A tyrosine on a helix, flanked by a leucine and an arginine, marks the binding site on this thioredoxin domain-containing protein from Dyadobacter. Its partner here is a 63-residue minibinder. Structures and outcomes alike come from predictions of the interface, and no experiment supports them.

Target sequence: MFRKLFFLFLLLAASNGFAQTAAGTKKIAPFQIRLVNGQQYTSSQLAAGPVVLIYFSPDCEHCQDFTKDLLKNYSVVANKQVVMVTFQSMDMLKPFVSQHSLGTYPNFKVGTEGTSYLVQRYYQIRSFPYIAIYDKKGNLVRTFEGEQPHSEIFKAMKQI

Starting binder: MLLVVFSDDGRALMFYRDENGEEAAFFFSKEEDNLYEIDKKQFLELLDKYFPEAREEFDRLFQ

A model of the two together, with the target as the first chain:
């Protein structure tokens, strides 16, 4: 009789590996990216404080548009750590960084994860840009994927 | 598709299986500040070493 209740708690286990990473308390991906200057930057190098992770591709029109608008509204992230991650080659990344003058913003780290696809797999990204917003305690607050109203993204960024 | 992540103050382990059954595993060492792409055998050895309490659930999810 005492083991009946034990079996009732097993109903969701096998099909829910996806659900283990979808919780609102999900941690930032354990990323390693290469910056345009050739140096590595990792998640363990993040300082305490809020973080905005942006997954993108340089040849994505929505990514280009979002980046332009974010920089026009720089105040929403000026006091936050911004990590921009792509899977694309350095040959594609360097023109993007130069085009938007991203190297002039000290709170921006912009790099490629190359062919590991760890960050893309970690967030199960299907469309770009993908944005993950973390508060100063390292807790996931909000995500956005694909073409979304930029005002809603900026509103979420202000709240951390 | 299935994804598990196990982490503490010193490392993170990640195991991924897509809808086609292709698998990938990663080990992030905070001490070395480095990410390693590893095979399943290496993943299981590190899981047993650093997160032994999670091995039974991993085996159930990824049988």
């Amino acid at each position: 009789m005492f083991r009946k209740l034990f079996f009732l708690f097993l109903l969701l286990a096998a099909s829910n590996g996806f659900a283990q990473t979808a919780a609102g308390t999900k941690k930032i991906a354990p990323f390693q990216i290469r910056l345009v200057n050739g140096q590595q930057y990792t998640s363990s190098q993040l300082a305490a404080g809020p973080v905005v992770l942006i997954y993108f591709s340089p040849d994505c029109e929505h990514c280009q548009d979002f980046t332009k608008d974010l920089l026009k509204n720089y105040s929403v992230v000026a006091n936050k750590q911004v990590v921009m991650v792509t899977f694309q080659s350095m040959d594609m990344l360097k023109p993007f960084v130069s085009q938007h003058s991203l190297g002039t913003y000290p709170n921006f780290k912009v790099g490629t994860e190359g062919t590991s696809y760890l960050v893309q797999r970690y967030y199960q990204i299907r469309s770009f840009p993908y944005i993950a917003i973390y508060d100063k305690k390292g807790n996931l607050v909000r995500t956005f994927e694909g073409e979304q109203p930029h005002s809603e993204i900026f509103k979420a960024m202000k709240q951390i | 598709m299935l994804l598990v992540v196990f982490s503490d103050d010193g490392r993170a382990l990640m195991f991924y299986r897509d809808e086609n059954g292709e698998e990938a595993a990663f080990f992030f060492s905070k001490e070395e500040d480095n990410l390693y792409e590893i095979d399943k055998k290496q993943f299981l050895e590190l899981l047993d070493k650093y997160f032994p309490e999670a091995r039974e659930e991993f085996d159930r999810l990824f049988q």

The binder's Leu3, Val5 and Met14 gather around that tyrosine, Tyr122, while its other strand residues cover the target's Leu118, Arg121, Pro30, Gln32, Thr42 and Ser44. Each round mutates the template, the best binder so far, and is judged against it.

Round 1, Asp33→Glu/Arg60→Phe/Leu61→Tyr, gives much lower predicted affinity. Asp33 hydrogen-bonds to target Thr42 and Ser44 in the template, whereas the variant cannot be placed reliably. The longer glutamate may misalign those bonds, though the two helix mutations could also contribute.

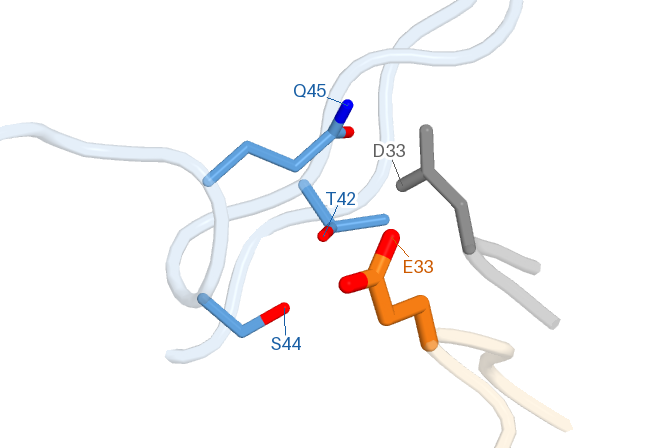
Asp33→Glu beside Thr42, Ser44 and Gln45, with the old side chain gray, the new one orange and target residues blue. The close-ups each come from a single predicted structure, whose polar contacts are dashed; a bond that most other predictions lack is treated as absent in the text.

With Phe26→Gln/Asp33→Gln/Arg60→Trp in round 2, computed binding goes down sharply. No dependable pose remains. The aspartate is lost along with the Phe26 ring, which lies against target Ser116 and Leu118, and either loss could matter.

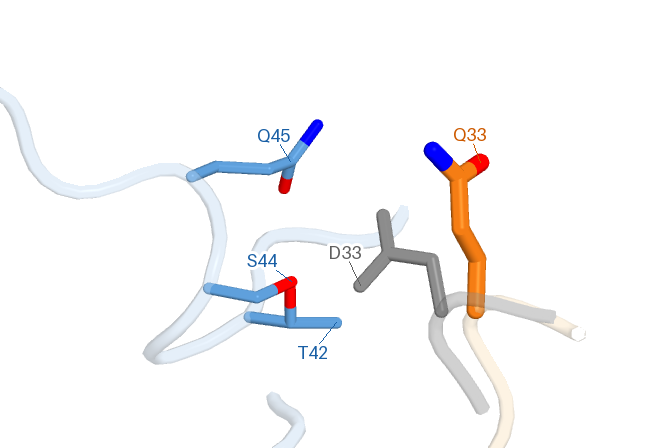
Asp33→Gln, overlaid on the template's pose, near target Thr42, Ser44 and Gln45.

Round 3 makes Leu35→Phe alone, and predicted affinity is far lower. Leu35 rests against target Gln32 and Leu118 while its backbone hydrogen-bonds to Gln32. Phenylalanine is also hydrophobic yet yields no settled complex, suggesting that size and shape count here.

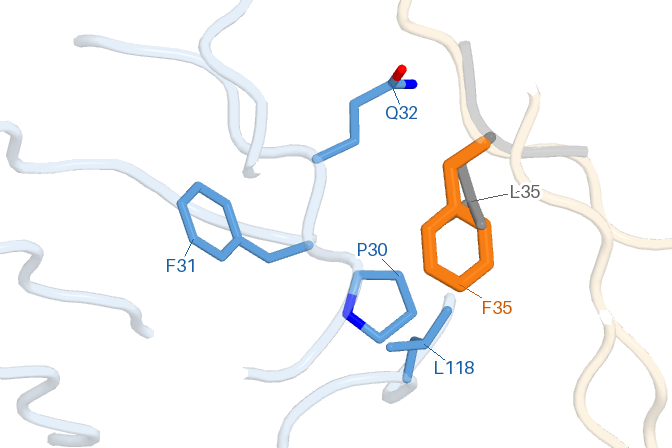
Leu35→Phe, overlaid on the template's pose, among target Pro30, Phe31, Gln32 and Leu118.

Asp33→Lys, in round 4, sends computed binding steeply down and leaves the binder's position uncertain. A short carboxylate can accept hydrogen bonds from the hydroxyls of target Thr42 and Ser44. Lysine, a long, positively charged donor, probably cannot reproduce that arrangement.

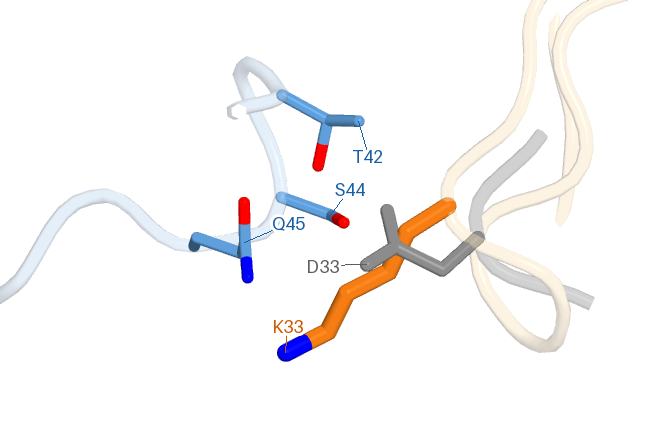
Asp33→Lys, overlaid on the template's pose, beside target Thr42, Ser44 and Gln45.

In round 5, Glu19→Asp/Leu35→Glu/Arg60→Leu leaves predicted affinity much lower, without a credible pose. Glu19 only grazes target Arg126, and Arg60 has no lasting contact. Suspicion therefore falls on position 35, where a charge replaces hydrocarbon next to target Leu118.

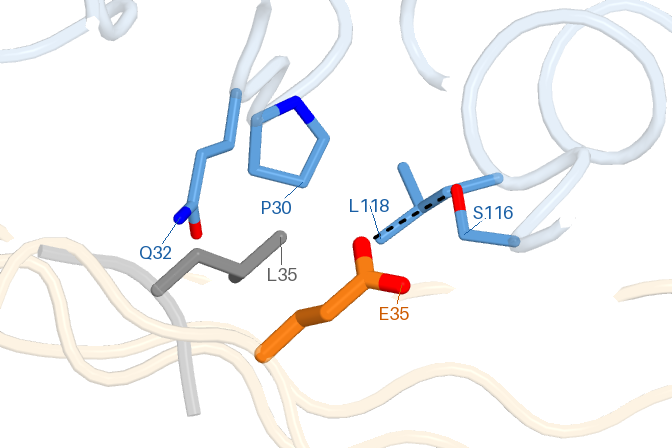
Leu35→Glu with target Pro30, Gln32, Ser116 and Leu118.

Round 6 combines Ala12→Val/Lys30→Val/Asp33→Glu, and computed binding goes down. The binder shifts, with Val12 still against target Pro30 and Val30 brushing Ser44 as the lysine does. Glu33 only skims Thr42 and Ser44, and the missing hydrogen bonds plausibly explain the decline.

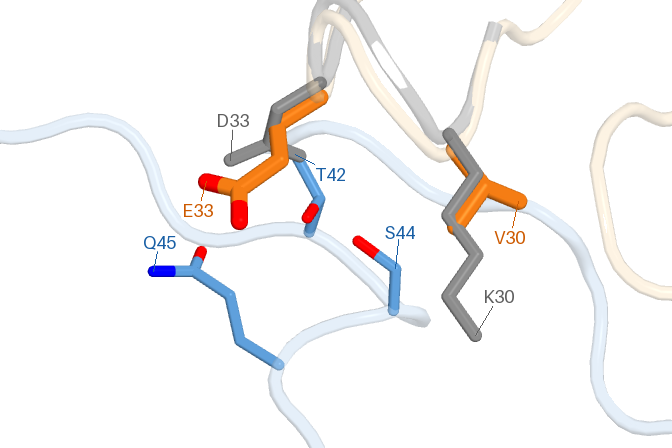
Asp33→Glu and Lys30→Val near target Thr42, Ser44 and Gln45, with the template overlaid on the new pose.

After Tyr16→Asp/Ala24→Gln/Leu35→Arg in round 7, predicted affinity is far lower. The mutations remove a ring from target Arg121 and again put a charge at the position facing Leu118. The complex is poorly defined, and the effects cannot be separated.

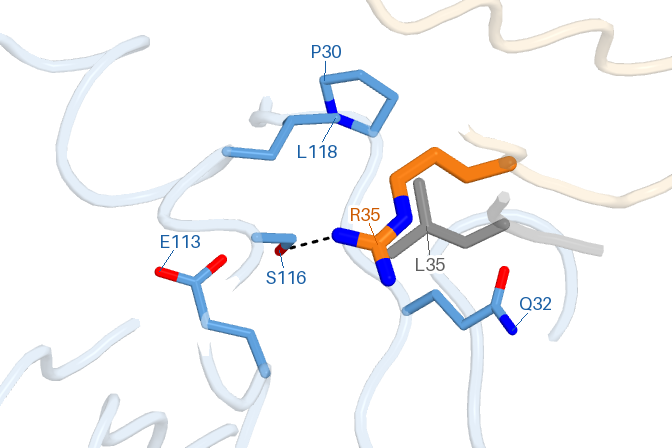
Leu35→Arg with target Pro30, Gln32, Glu113, Ser116 and Leu118.

Round 8, Ala24→Glu/Phe28→His/Arg60→Tyr, takes computed binding a long way down, with no trustworthy placement. In the template, Phe28 spans target Pro30, Thr42 and Ser44. Smaller, more polar histidine may cover the proline poorly, although it is not tested alone.

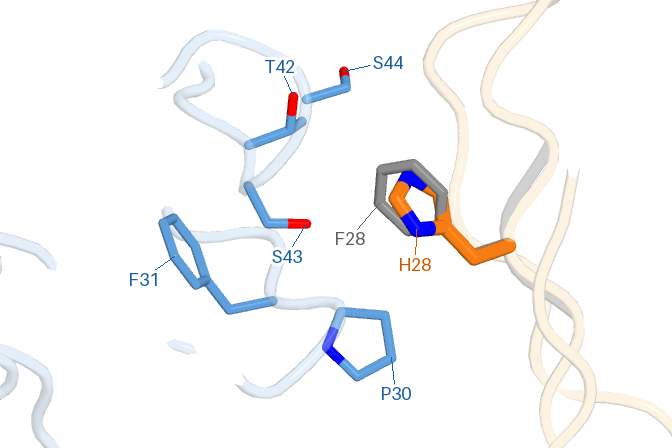
Phe28→His, overlaid on the template's pose, near target Pro30, Thr42 and Ser44.

For Asn34→Met in round 9, predicted affinity is lower and the pose becomes doubtful. Asn34 hydrogen-bonds to target Gln32, and methionine's largely nonpolar side chain is presumably a poor partner for that amide.

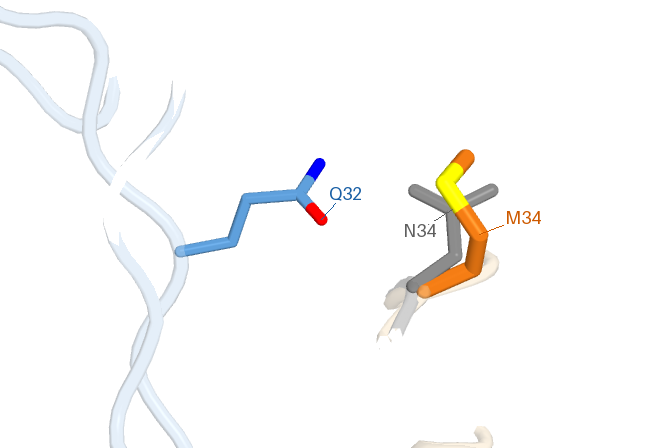
Asn34→Met, overlaid on the template's pose, beside target Gln32.

Round 10 brings Phe26→Leu/Lys30→Asn/Arg60→Asn, and computed binding goes down heavily, leaving no clear pose. Of the three original residues, only Phe26 has substantial contacts. Leucine may lack the breadth to cover target Ser116 and Leu118, though its companions cannot be excluded.

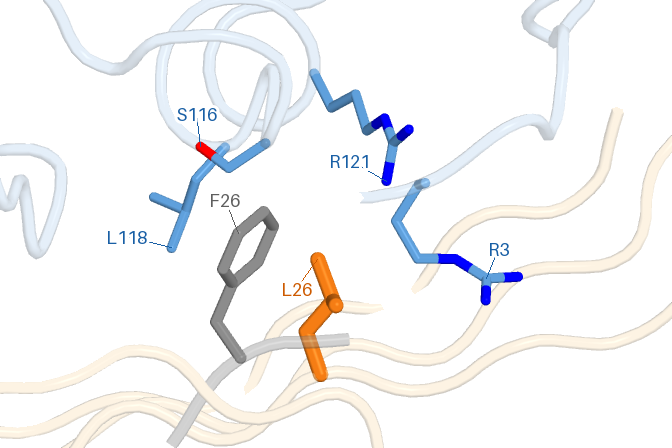
Phe26→Leu with target Arg3, Ser116, Leu118 and Arg121.

Ala12→Ser alone makes predicted affinity lower in round 11. Alanine's methyl meets target Pro30, while the serine variant has no secure placement. A hydroxyl probably suits that nonpolar ring poorly, consistent with valine keeping the contact in round 6.

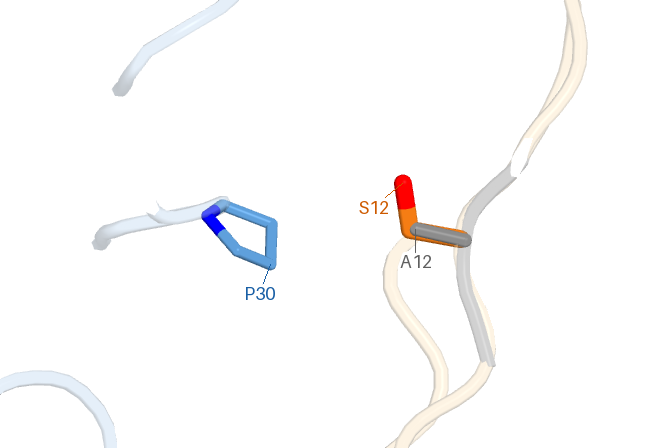
Ala12→Ser, overlaid on the template's pose, beside target Pro30.

In round 12, Tyr16→Glu/Glu57→Gly/Leu61→Tyr drives computed binding far down, and the pose is unresolved. As in round 7, an acid seems no substitute for a ring against target Arg121, despite the opposite charges. Glycine may also destabilize the binder's second helix.

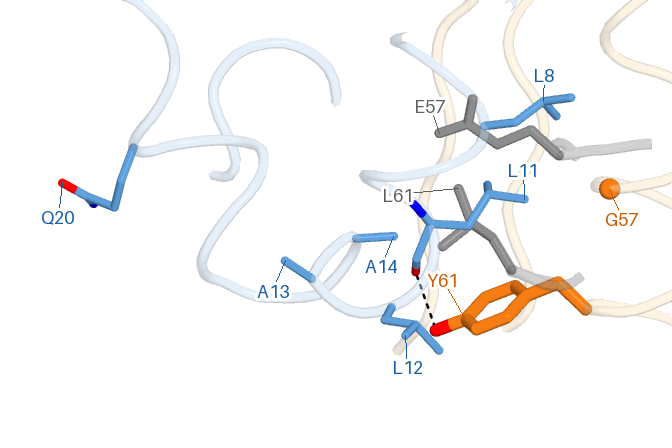
Leu61→Tyr and Glu57→Gly with target Leu8, Leu11, Leu12, Ala13, Ala14 and Gln20.

Round 13 makes Val5→Leu alone, and predicted affinity is much higher. The pose shifts, and position 5 leaves target Tyr122 for Ala19, in a strand near the target's N terminus. Binder Leu2 and Val4 take over Tyr122 from Leu3, Phe6 reaches target Lys27, and Met1 releases target Gln124. One added methylene thus appears to favor a different fit for the whole first strand. This variant replaces the starting design as the template.

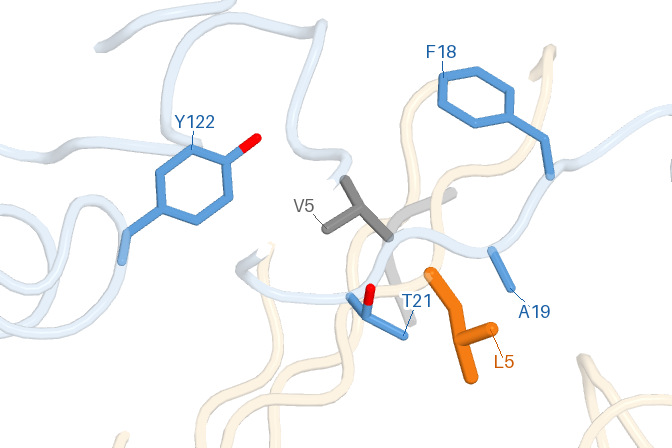
Val5→Leu with target Phe18, Ala19, Thr21 and Tyr122.

With Arg11→Lys/Asp33→Asn/Asn34→Arg in round 14, computed binding goes up. Asn33, close to aspartate in size, keeps the hydrogen bond to target Thr42 but loses the one to Ser44. Arg34 merely brushes target Gln32, so the hydrogen bond considered in round 9 is dispensable here, and Lys11 has no regular partner. The pose moves again, bringing binder Glu37 against target Ser116. These contacts do not clearly explain the gain, but all three mutations enter the template.

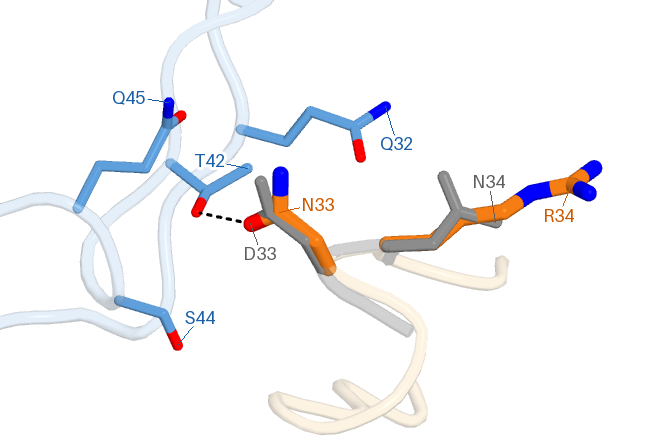
Asp33→Asn and Asn34→Arg with target Gln32, Thr42, Ser44 and Gln45.

Round 15, Leu2→Lys/Val4→Ile/Glu57→Leu, gives far lower predicted affinity and no convincing pose. In the template, which stays unchanged, Leu2 and Val4 press against target Tyr122, and Val4 pairs backbone to backbone with target Gln20. Added charge or bulk may disturb this fit, while Glu57 has no steady contact to lose.

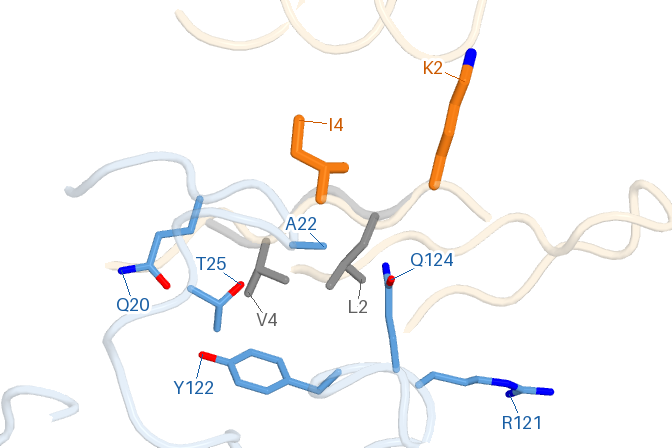
Leu2→Lys and Val4→Ile, overlaid on the template's pose, near target Gln20, Ala22, Tyr122 and Gln124.

Tyr16→Phe/Asn20→Tyr/Leu61→Ile follows in round 16, and predicted affinity is higher. Phe16 keeps target Arg121 and adds Tyr122. Around it, binder Ala24 settles against Arg121, Met14 trades Arg121 and Tyr122 for Pro30, and Leu2 moves from Tyr122 to Gln124. Since Tyr20 makes no lasting contact and Ile61 only grazes target Thr21, removing the hydroxyl at position 16 is the likeliest cause, though unproven. All three mutations are kept.

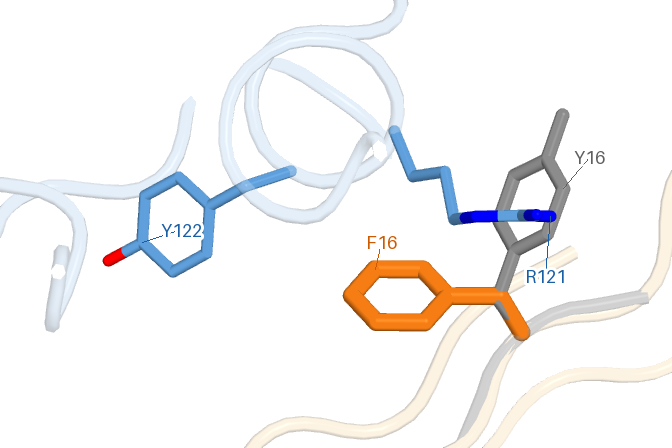
Tyr16→Phe beside target Arg121 and Tyr122, with the previous template overlaid on the new pose.

The best design overall carries Val5→Leu/Arg11→Lys/Tyr16→Phe/Asn20→Tyr/Asp33→Asn/Asn34→Arg/Leu61→Ile. Its predicted affinity is far higher than the starting binder's, and its interface is modelled with confidence.

Final binder: MLLVLFSDDGKALMFFRDEYGEEAAFFFSKEENRLYEIDKKQFLELLDKYFPEAREEFDRIFQ

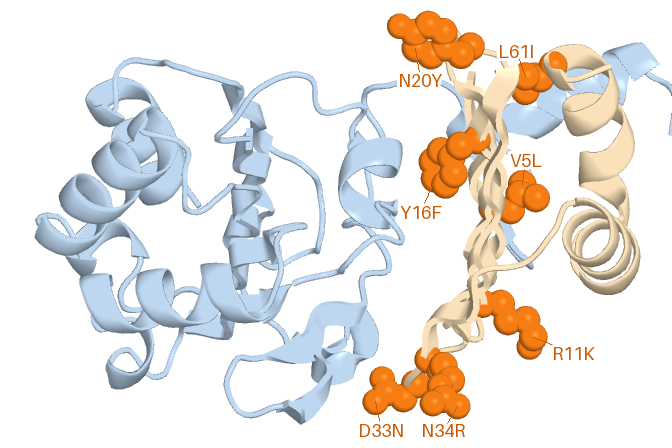
The final complex, with the target pale blue, the binder pale orange and side chains that differ from the start as orange spheres.

The predictions favor a binder whose first strand runs along the target's N-terminal segment, with backbone hydrogen bonds from Val4, Phe6 and the nearby Asp8 to target Gln20, Phe18 and Asn16. Leucine at position 5, against target Ala19, is the only gain traced to a single mutation. Nonpolar side chains carry much of the remaining interface: Val4, Phe6 and Phe16 on target Tyr122, Ala12, Met14 and Phe28 on Pro30, and Met14, Phe26 and Leu35 on Leu118. Position 33 does best with a short hydrogen-bonding side chain, aspartate or asparagine, facing target Thr42.

Single mutations argue against serine at binder position 12, lysine at 33, methionine at 34 and phenylalanine at 35. Combined mutations suggest, less firmly, keeping aromatic rings at 16, 26 and 28, preferring phenylalanine to histidine at the last of these, and avoiding longer side chains at 33 and charges at 2, 16 and 35.